The target, the HigB toxin from Actinomycetes: MQIEYGDEDLRRLAEDRDITSLRWERAVIAAYRKKLQIVDGAMDMRDLRAMRSVGLERIDTGSAENCYSIRLNEGYRLAFALRLEDADLVVVVLELVDVSVKGGVR

The starting antibody Fv: VH: QVQLVQSGAEVKKPGASVKLSCKASGYTFLVYYMNWVRQAPGQGLEWIGRITPYRGTTSYAQKFQGRATLTADESTSTAYMELSSLRSEDTAVYFCAREPLLDPFKPFDYWGQGTLVTVSS VL: DIQMTQSPSSLSASVGDRVTITCRASQSVNIDLNWYQQKPGKAPKLLIYAADKLESGVPSRFSGSGSGTDFTLTISSLQPEDFATYYCQQNFGLIPTFGQGTKVEIK

In silico complex, binder last:
Amino acid sequence: MQIEYGDEDLRRLAEDRDITSLRWERAVIAAYRKKLQIVDGAMDMRDLRAMRSVGLERIDTGSAENCYSIRLNEGYRLAFALRLEDADLVVVVLELVDVSVKGGVR
Amino acid sequence: QVQLVQSGAEVKKPGASVKLSCKASGYTFLVYYMNWVRQAPGQGLEWIGRITPYRGTTSYAQKFQGRATLTADESTSTAYMELSSLRSEDTAVYFCAREPLLDPFKPFDYWGQGTLVTVSS
Amino acid sequence: DIQMTQSPSSLSASVGDRVTITCRASQSVNIDLNWYQQKPGKAPKLLIYAADKLESGVPSRFSGSGSGTDFTLTISSLQPEDFATYYCQQNFGLIPTFGQGTKVEIK
């Protein structure tokens, strides 16, 4: 699937493996990059859903947007929106969600 | 209103091929998979495969791999299923059924009326 | 492939009865379990998706429950129009599979 970014830091981390960030621990950044490779290689959401290690979950935003998360590690999930743009299925990366804290993405 | 209108009944001889159509209307064709499911007389439901109309990407049940070919024409909002090397065991009603592309948690929410394919010598 | 086994294969019940149909998966399908109704000569109709969610336009006498491997469809008060065959289906895996069906006959 094609990947786009709604967060500039997450885009930079994805596009240059030498970039770091103080927003997240090194292990979270490594997990993010690894899961992006899985998303990039997936043909569609059904293919992604079938991968048990991904832990795909729906996010109810109360809007018409198709929003989901996948597991990075014990403490973090990757949140994204899903769109069809010019006959391309596009994952729009939104944020890394800390689920060790109450009120994680549902 | 969502509609899936399938082509008419077919009578075929063993060894022939059949190509069925499923014309979609009342919704955005590209944001749904199209699935094909068959039901032999007095039997249950058997999934054949699905196609993503936006790219033509297909998945098939192992039993149908190499015999079934799914295609879609975006310009006419029509999905097609071709089954080759027909046998009497392929006698069934063949259904098309849509599945949301952007929501993998929802299943086949609308079905066509079905097409009877009869294979007899 | 994930095998789906329905129980019973058929049943007879009276109008007003509570009817329960079960579906067992050969491995966990989380909540990705759906129920369809099929009347003779008709296409299947979606009743329940994601184990317990009622599809729009479906009467509230239909309900679903379960997760993992064991699921139930319940008709709280059977009506004459509920004479049909009911199928469970998992859509957890890449390859969806159906139960063998449960025929409900009204006495």

The site spanned a helical stretch carrying Arg46 and Arg49, a loop from Leu56 to Arg58, and strands bearing Tyr68, Leu82 and Leu84. CDR-H3 lay across the middle, with CDR-L1 and CDR-L3 beside the helix. Numbering is sequential along each chain; binder residues are marked VH or VL, and unmarked residues belong to the target. All structures and binding effects here were computed, not measured.

For the VH K106L/VL L94Q mutant, predicted affinity improved. VL Leu94 had rested against Arg46 and Ala50, whereas the glutamine lay against Arg46 and Asp47, plausibly a better setting for a polar side chain. VH residue 106 only grazed Arg46 and Arg58 either way, but losing the lysine may have eased repulsion from them. Both mutations were carried forward.

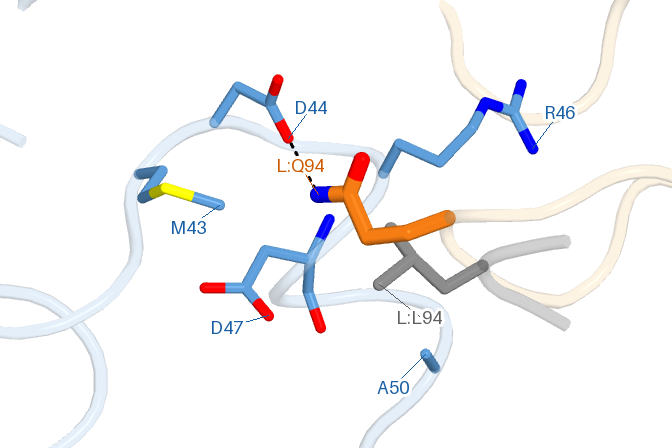
VL L94Q beside Arg46, Asp47 and Ala50, with the old side chain gray, the new one orange and target residues blue. Here and below, any dashes link polar atoms that lie close in one sampled model; the description keeps to bonds found in a majority of the models.

The outcome of VH Y33D/Y54I was no real change in predicted binding. VH Tyr33 had touched and hydrogen-bonded to Asp44; the aspartate formed a salt bridge with Arg46 instead. VH Ile54 covered Leu84 and Ala87 as the tyrosine had. This looked like an even trade, and neither mutation was kept.

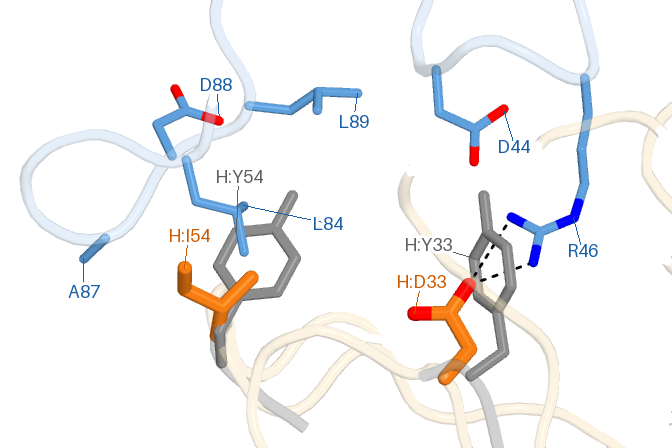
VH Y33D/Y54I with Asp44, Arg46, Leu84 and Ala87.

VH L102G/D103L was expected to leave the binder far less able to bind. VH Leu102 had sat against Leu82, its backbone hydrogen-bonded to Tyr68, while VH Asp103 paired with Arg58. The mutant could not be placed reliably, so its contacts are unknown, but it had given up both a hydrophobic side chain and a complementary charge.

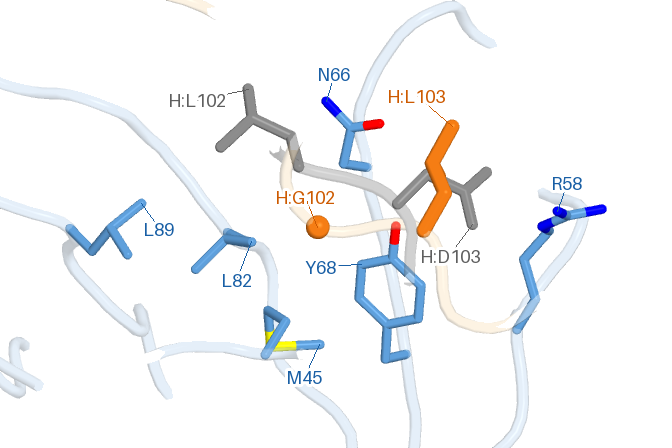
VH L102G/D103L laid onto the earlier design's pose, near Arg58, Tyr68 and Leu82.

For VH P104T/F105Y, computed affinity fell sharply. VH Thr104 retained the proline's contacts with Met45, Arg49 and Tyr68 but lost those with Arg46. VH Phe105 had nestled among Arg49, Leu56, Glu57, Arg58 and Tyr68; the tyrosine held only Glu57 and Arg58, hydrogen-bonding to the latter's backbone. New hydrogen bonds apparently did not make up for poorer packing and perhaps a more flexible loop.

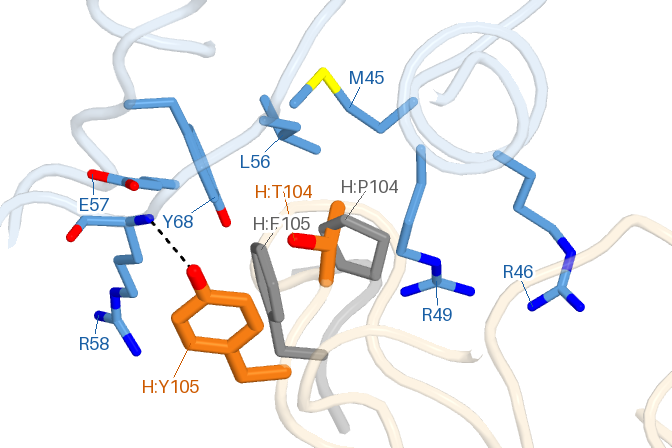
VH P104T/F105Y among Met45, Arg49, Leu56, Arg58 and Tyr68.

The outcome of VH L102I/VL F92M was a large loss of predicted binding. The isoleucine preserved the interactions with Leu82 and Tyr68 and added Asn66, so its contacts offered no explanation. VL Phe92 had lain against Arg49 and Arg52, whereas methionine merely brushed the helix. An aromatic face suits arginine, and its removal may have mattered, though branching near the CDR-H3 backbone could also have hurt.

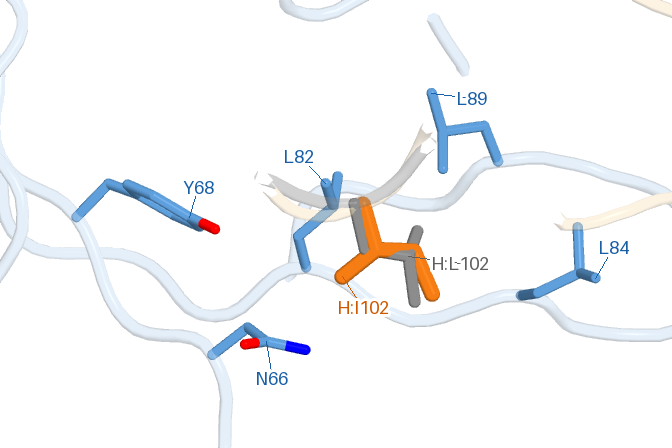
VH L102I with Asn66, Tyr68 and Leu82.

VH R50G/VL Q27D was predicted to leave the binder about as able to bind as the best design so far. Glycine removed a positive charge that had sat close to Arg46, and VL Asp27 made a salt bridge with Arg52, which the glutamine had hardly reached. Both looked electrostatically favorable, but VH Pro104 lost its packing against Arg46 and Arg49, possibly offsetting them. Neither was retained.

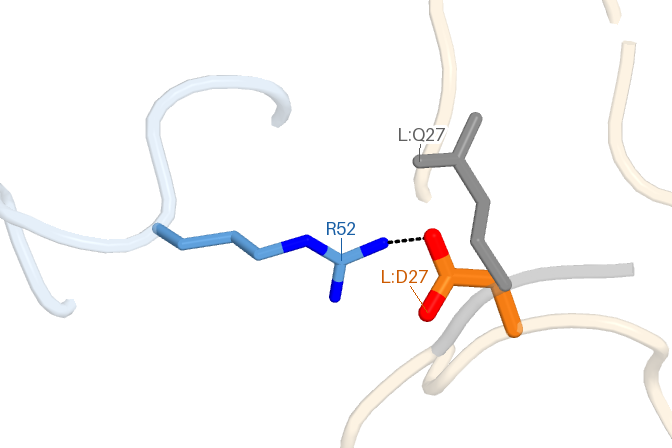
VL Q27D next to Arg52.

For VL V29W/K53N, modelled affinity rose. VL Val29 had made no consistent contact, but tryptophan reached Arg52, which VL Phe92 now released. A broad indole is a good partner for a guanidinium group. VL residue 53 stayed clear of the target before and after, although dropping a lysine might have helped opposite so basic a site. This became the best design so far.

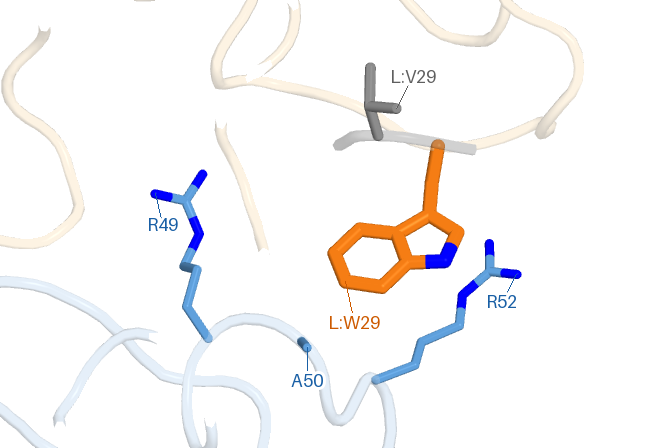
VL V29W with Arg49, Ala50 and Arg52.

The outcome of VH F105L/L106F was a severe loss of predicted binding. The phenylalanine at VH 105 had occupied the patch around Leu56, Arg58 and Tyr68, and the backbone of VH Leu106 had by now formed a hydrogen bond to Arg46. No dependable pose emerged for the mutant. Leucine may have underfilled the patch, or the relocated ring may have distorted the loop.

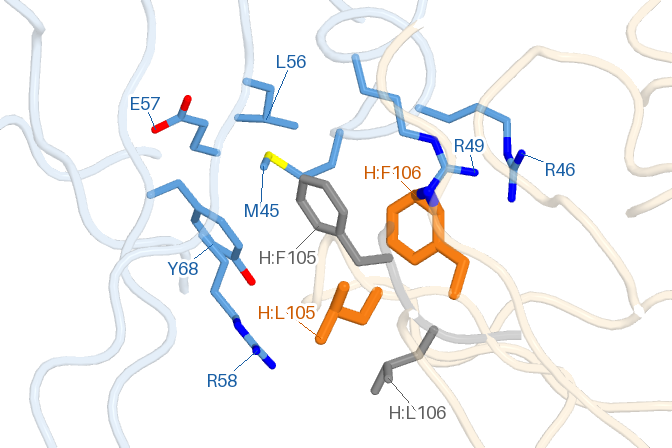
VH F105L/L106F with Arg46, Arg49, Leu56, Arg58 and Tyr68.

VH Y54R/VL Q94Y was expected to make the binder much less able to bind. VH Tyr54 had covered Leu84, Ala87 and Leu89; arginine held only Ala87, hydrogen-bonding to its backbone. VL Gln94, by then hydrogen-bonded to Asp44 and Asp47, gave way to a tyrosine that just skimmed Asp47 and Ala50. Each seemed a mismatch: a charge by a hydrophobic patch, and a bulky ring where an amide had fitted.

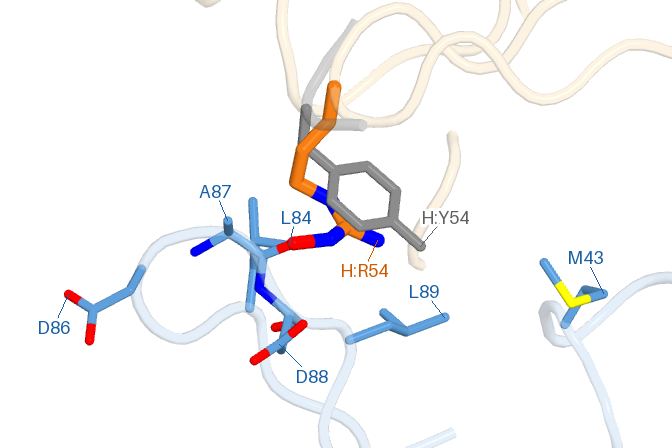
VH Y54R near Leu84, Ala87 and Leu89.

For VL D32W/N91D, predicted affinity increased. VL Asp32 surrendered its salt bridge with Arg49, and the tryptophan lay against Arg49 and Leu56. VL Asn91 had offered only a backbone hydrogen bond to Arg46; the aspartate engaged both Arg46 and Arg49 through its backbone and through salt bridges. In effect, the negative charge moved to where both arginines could share it, while an indole added nonpolar contact. The pair joined the best design so far.

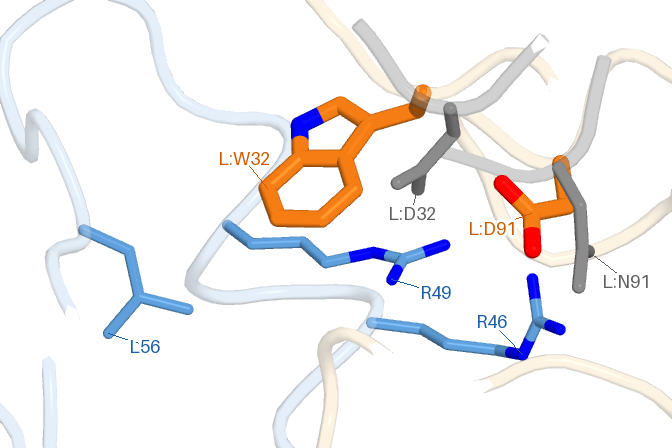
VL D32W/N91D with Arg46, Arg49 and Leu56.

The outcome of VH R50V/P104N was a steep drop in computed binding. Valine kept the arginine's contact with Arg46 without the repulsion. VH Asn104 still touched Met45 but lost the proline's packing against Leu56 and Tyr68, despite a new backbone hydrogen bond to Tyr68. Since an earlier mutant had tolerated losing VH Arg50, the proline was the likelier cause, though neither mutation was tested alone.

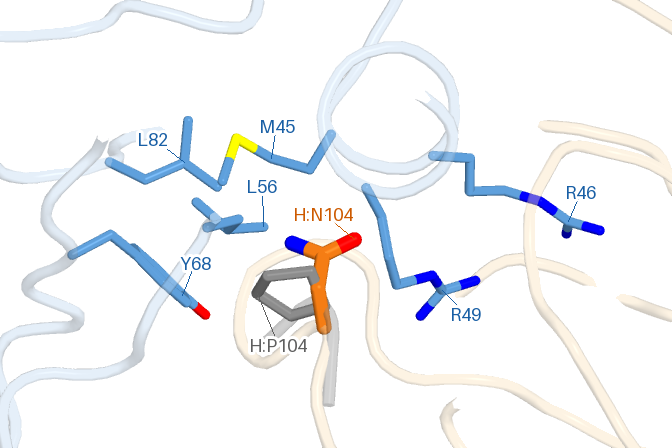
VH P104N among Met45, Arg49, Leu56 and Tyr68.

VH L102N/F105Y was predicted to leave the binder less able to bind. VH Leu102 had contacted Asn66, Leu82 and Arg83 and hydrogen-bonded to Tyr68; asparagine touched only Leu84. VH Tyr105 again bonded to the Arg58 backbone and again lost Leu56. Added polarity seemed to draw the loop tip off its hydrophobic footing.

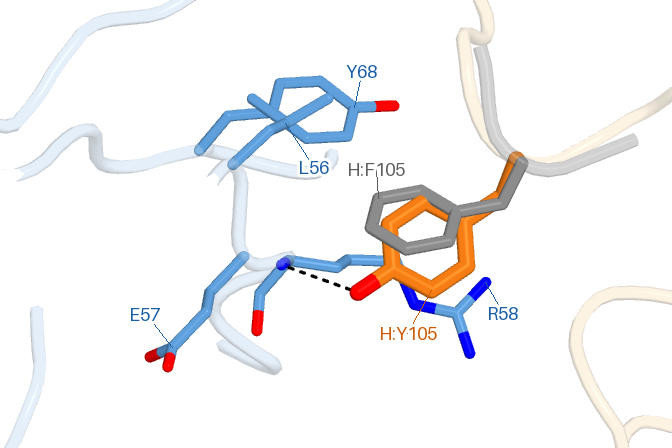
VH F105Y with Leu56, Glu57, Arg58 and Tyr68.

For VH V31Y/VL W32E, modelled affinity declined. VH Tyr31 met Leu84 just as the valine had. VL Glu32 lost the tryptophan's hold on Arg49 and Leu56 and found no lasting partner. With VL Asp91 already pairing with Arg49, another carboxylate probably had little to offer.

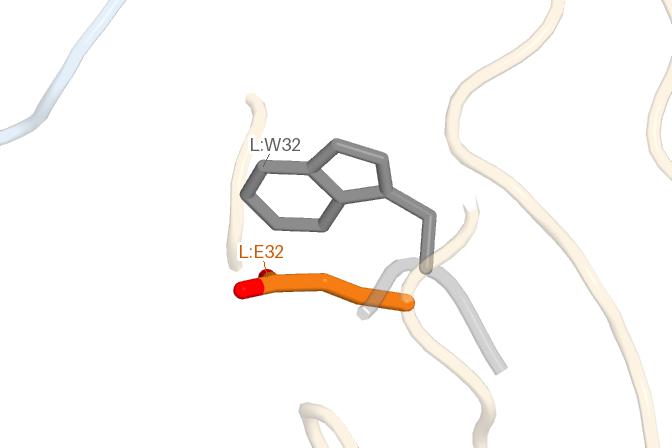
VL W32E, with the old binder laid onto the new pose and no target residue near enough to draw.

The outcome of VH R50K/VL Y49D was weaker predicted binding. Lysine kept a positive charge near Arg46 but lost the arginine's packing against it. The framework residue VL Tyr49 had glanced off Arg58, and aspartate did not engage the target. VH Pro104 and VL Trp32 both lost Leu56, so the tyrosine may have been supporting the neighboring loops.

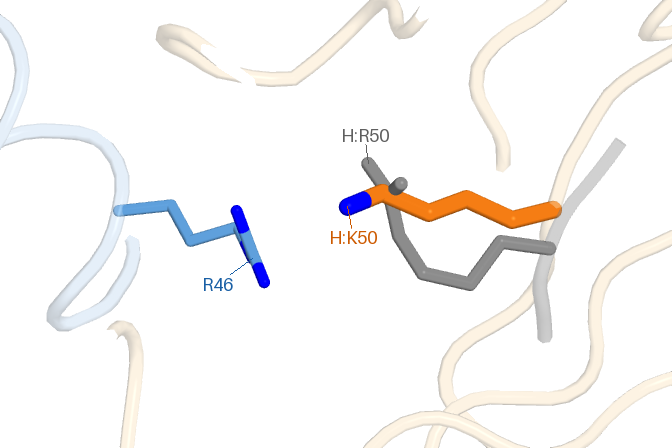
VH R50K beside Arg46.

VL W32F/F92Y was expected to leave the binder less capable of binding. VL Phe32 still lay against Arg49 but, being smaller than tryptophan, missed Leu56. VL Phe92 had rested on Ala50, while the tyrosine only brushed Arg49 and Ala50. Keeping both positions aromatic was apparently not enough.

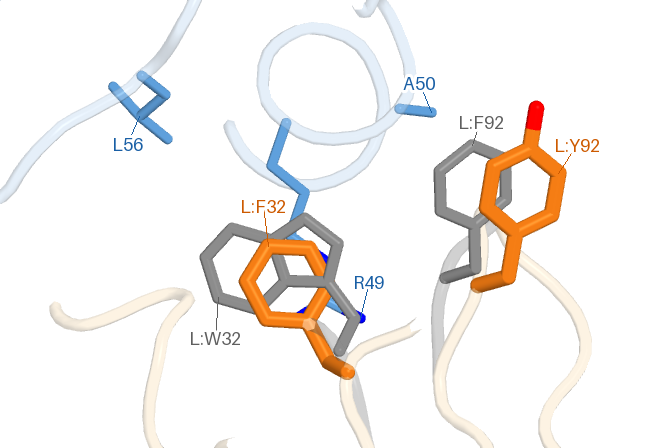
VL W32F/F92Y with Arg49, Ala50 and Leu56.

The best design overall therefore carried VH K106L and VL V29W/D32W/K53N/N91D/L94Q. It was predicted to bind far better than the starting antibody, with a confidently modelled interface, although VL Trp29 was no longer among its clear contacts.

Its sequence was: VH: QVQLVQSGAEVKKPGASVKLSCKASGYTFLVYYMNWVRQAPGQGLEWIGRITPYRGTTSYAQKFQGRATLTADESTSTAYMELSSLRSEDTAVYFCAREPLLDPFLPFDYWGQGTLVTVSS VL: DIQMTQSPSSLSASVGDRVTITCRASQSWNIWLNWYQQKPGKAPKLLIYAADNLESGVPSRFSGSGSGTDFTLTISSLQPEDFATYYCQQDFGQIPTFGQGTKVEIK

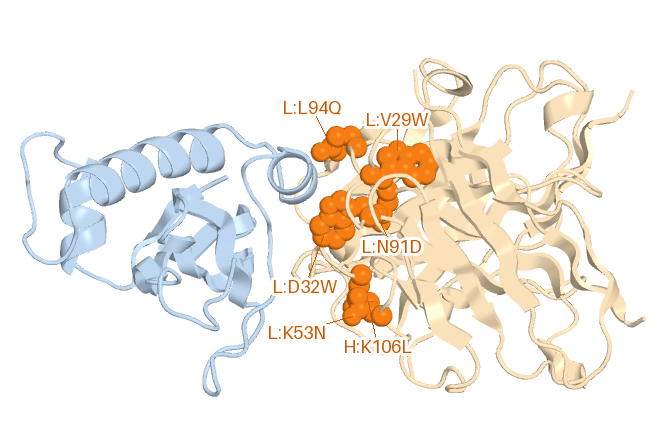
The final complex, with the target pale blue, the binder pale orange and side chains that differ from the start as orange spheres.

The predictions favor an intact CDR-H3 tip: VH Leu102 against Leu82, VH Asp103 paired with Arg58, and VH Pro104 and VH Phe105 over Met45, Leu56 and Tyr68. Every mutant that altered this stretch was predicted to bind worse, even with conservative substitutions. They also favor acidic partners for the helix arginines, VH Glu99 for Arg46 and VL Asp91 for both Arg46 and Arg49. Around these, the preferred side chains were tryptophan at VL 32 to span Arg49 and Leu56, phenylalanine at VL 92, and glutamine at VL 94 for Asp44 and Asp47. The Leu84 patch suited hydrophobic residues at VH 31, 54 and 101.

Because mutations came in pairs, these individual preferences remain inferences. On the same evidence, the things to avoid are polar residues on the hydrophobic patches, smaller replacements for well-seated rings, and acids added without a partner in reach.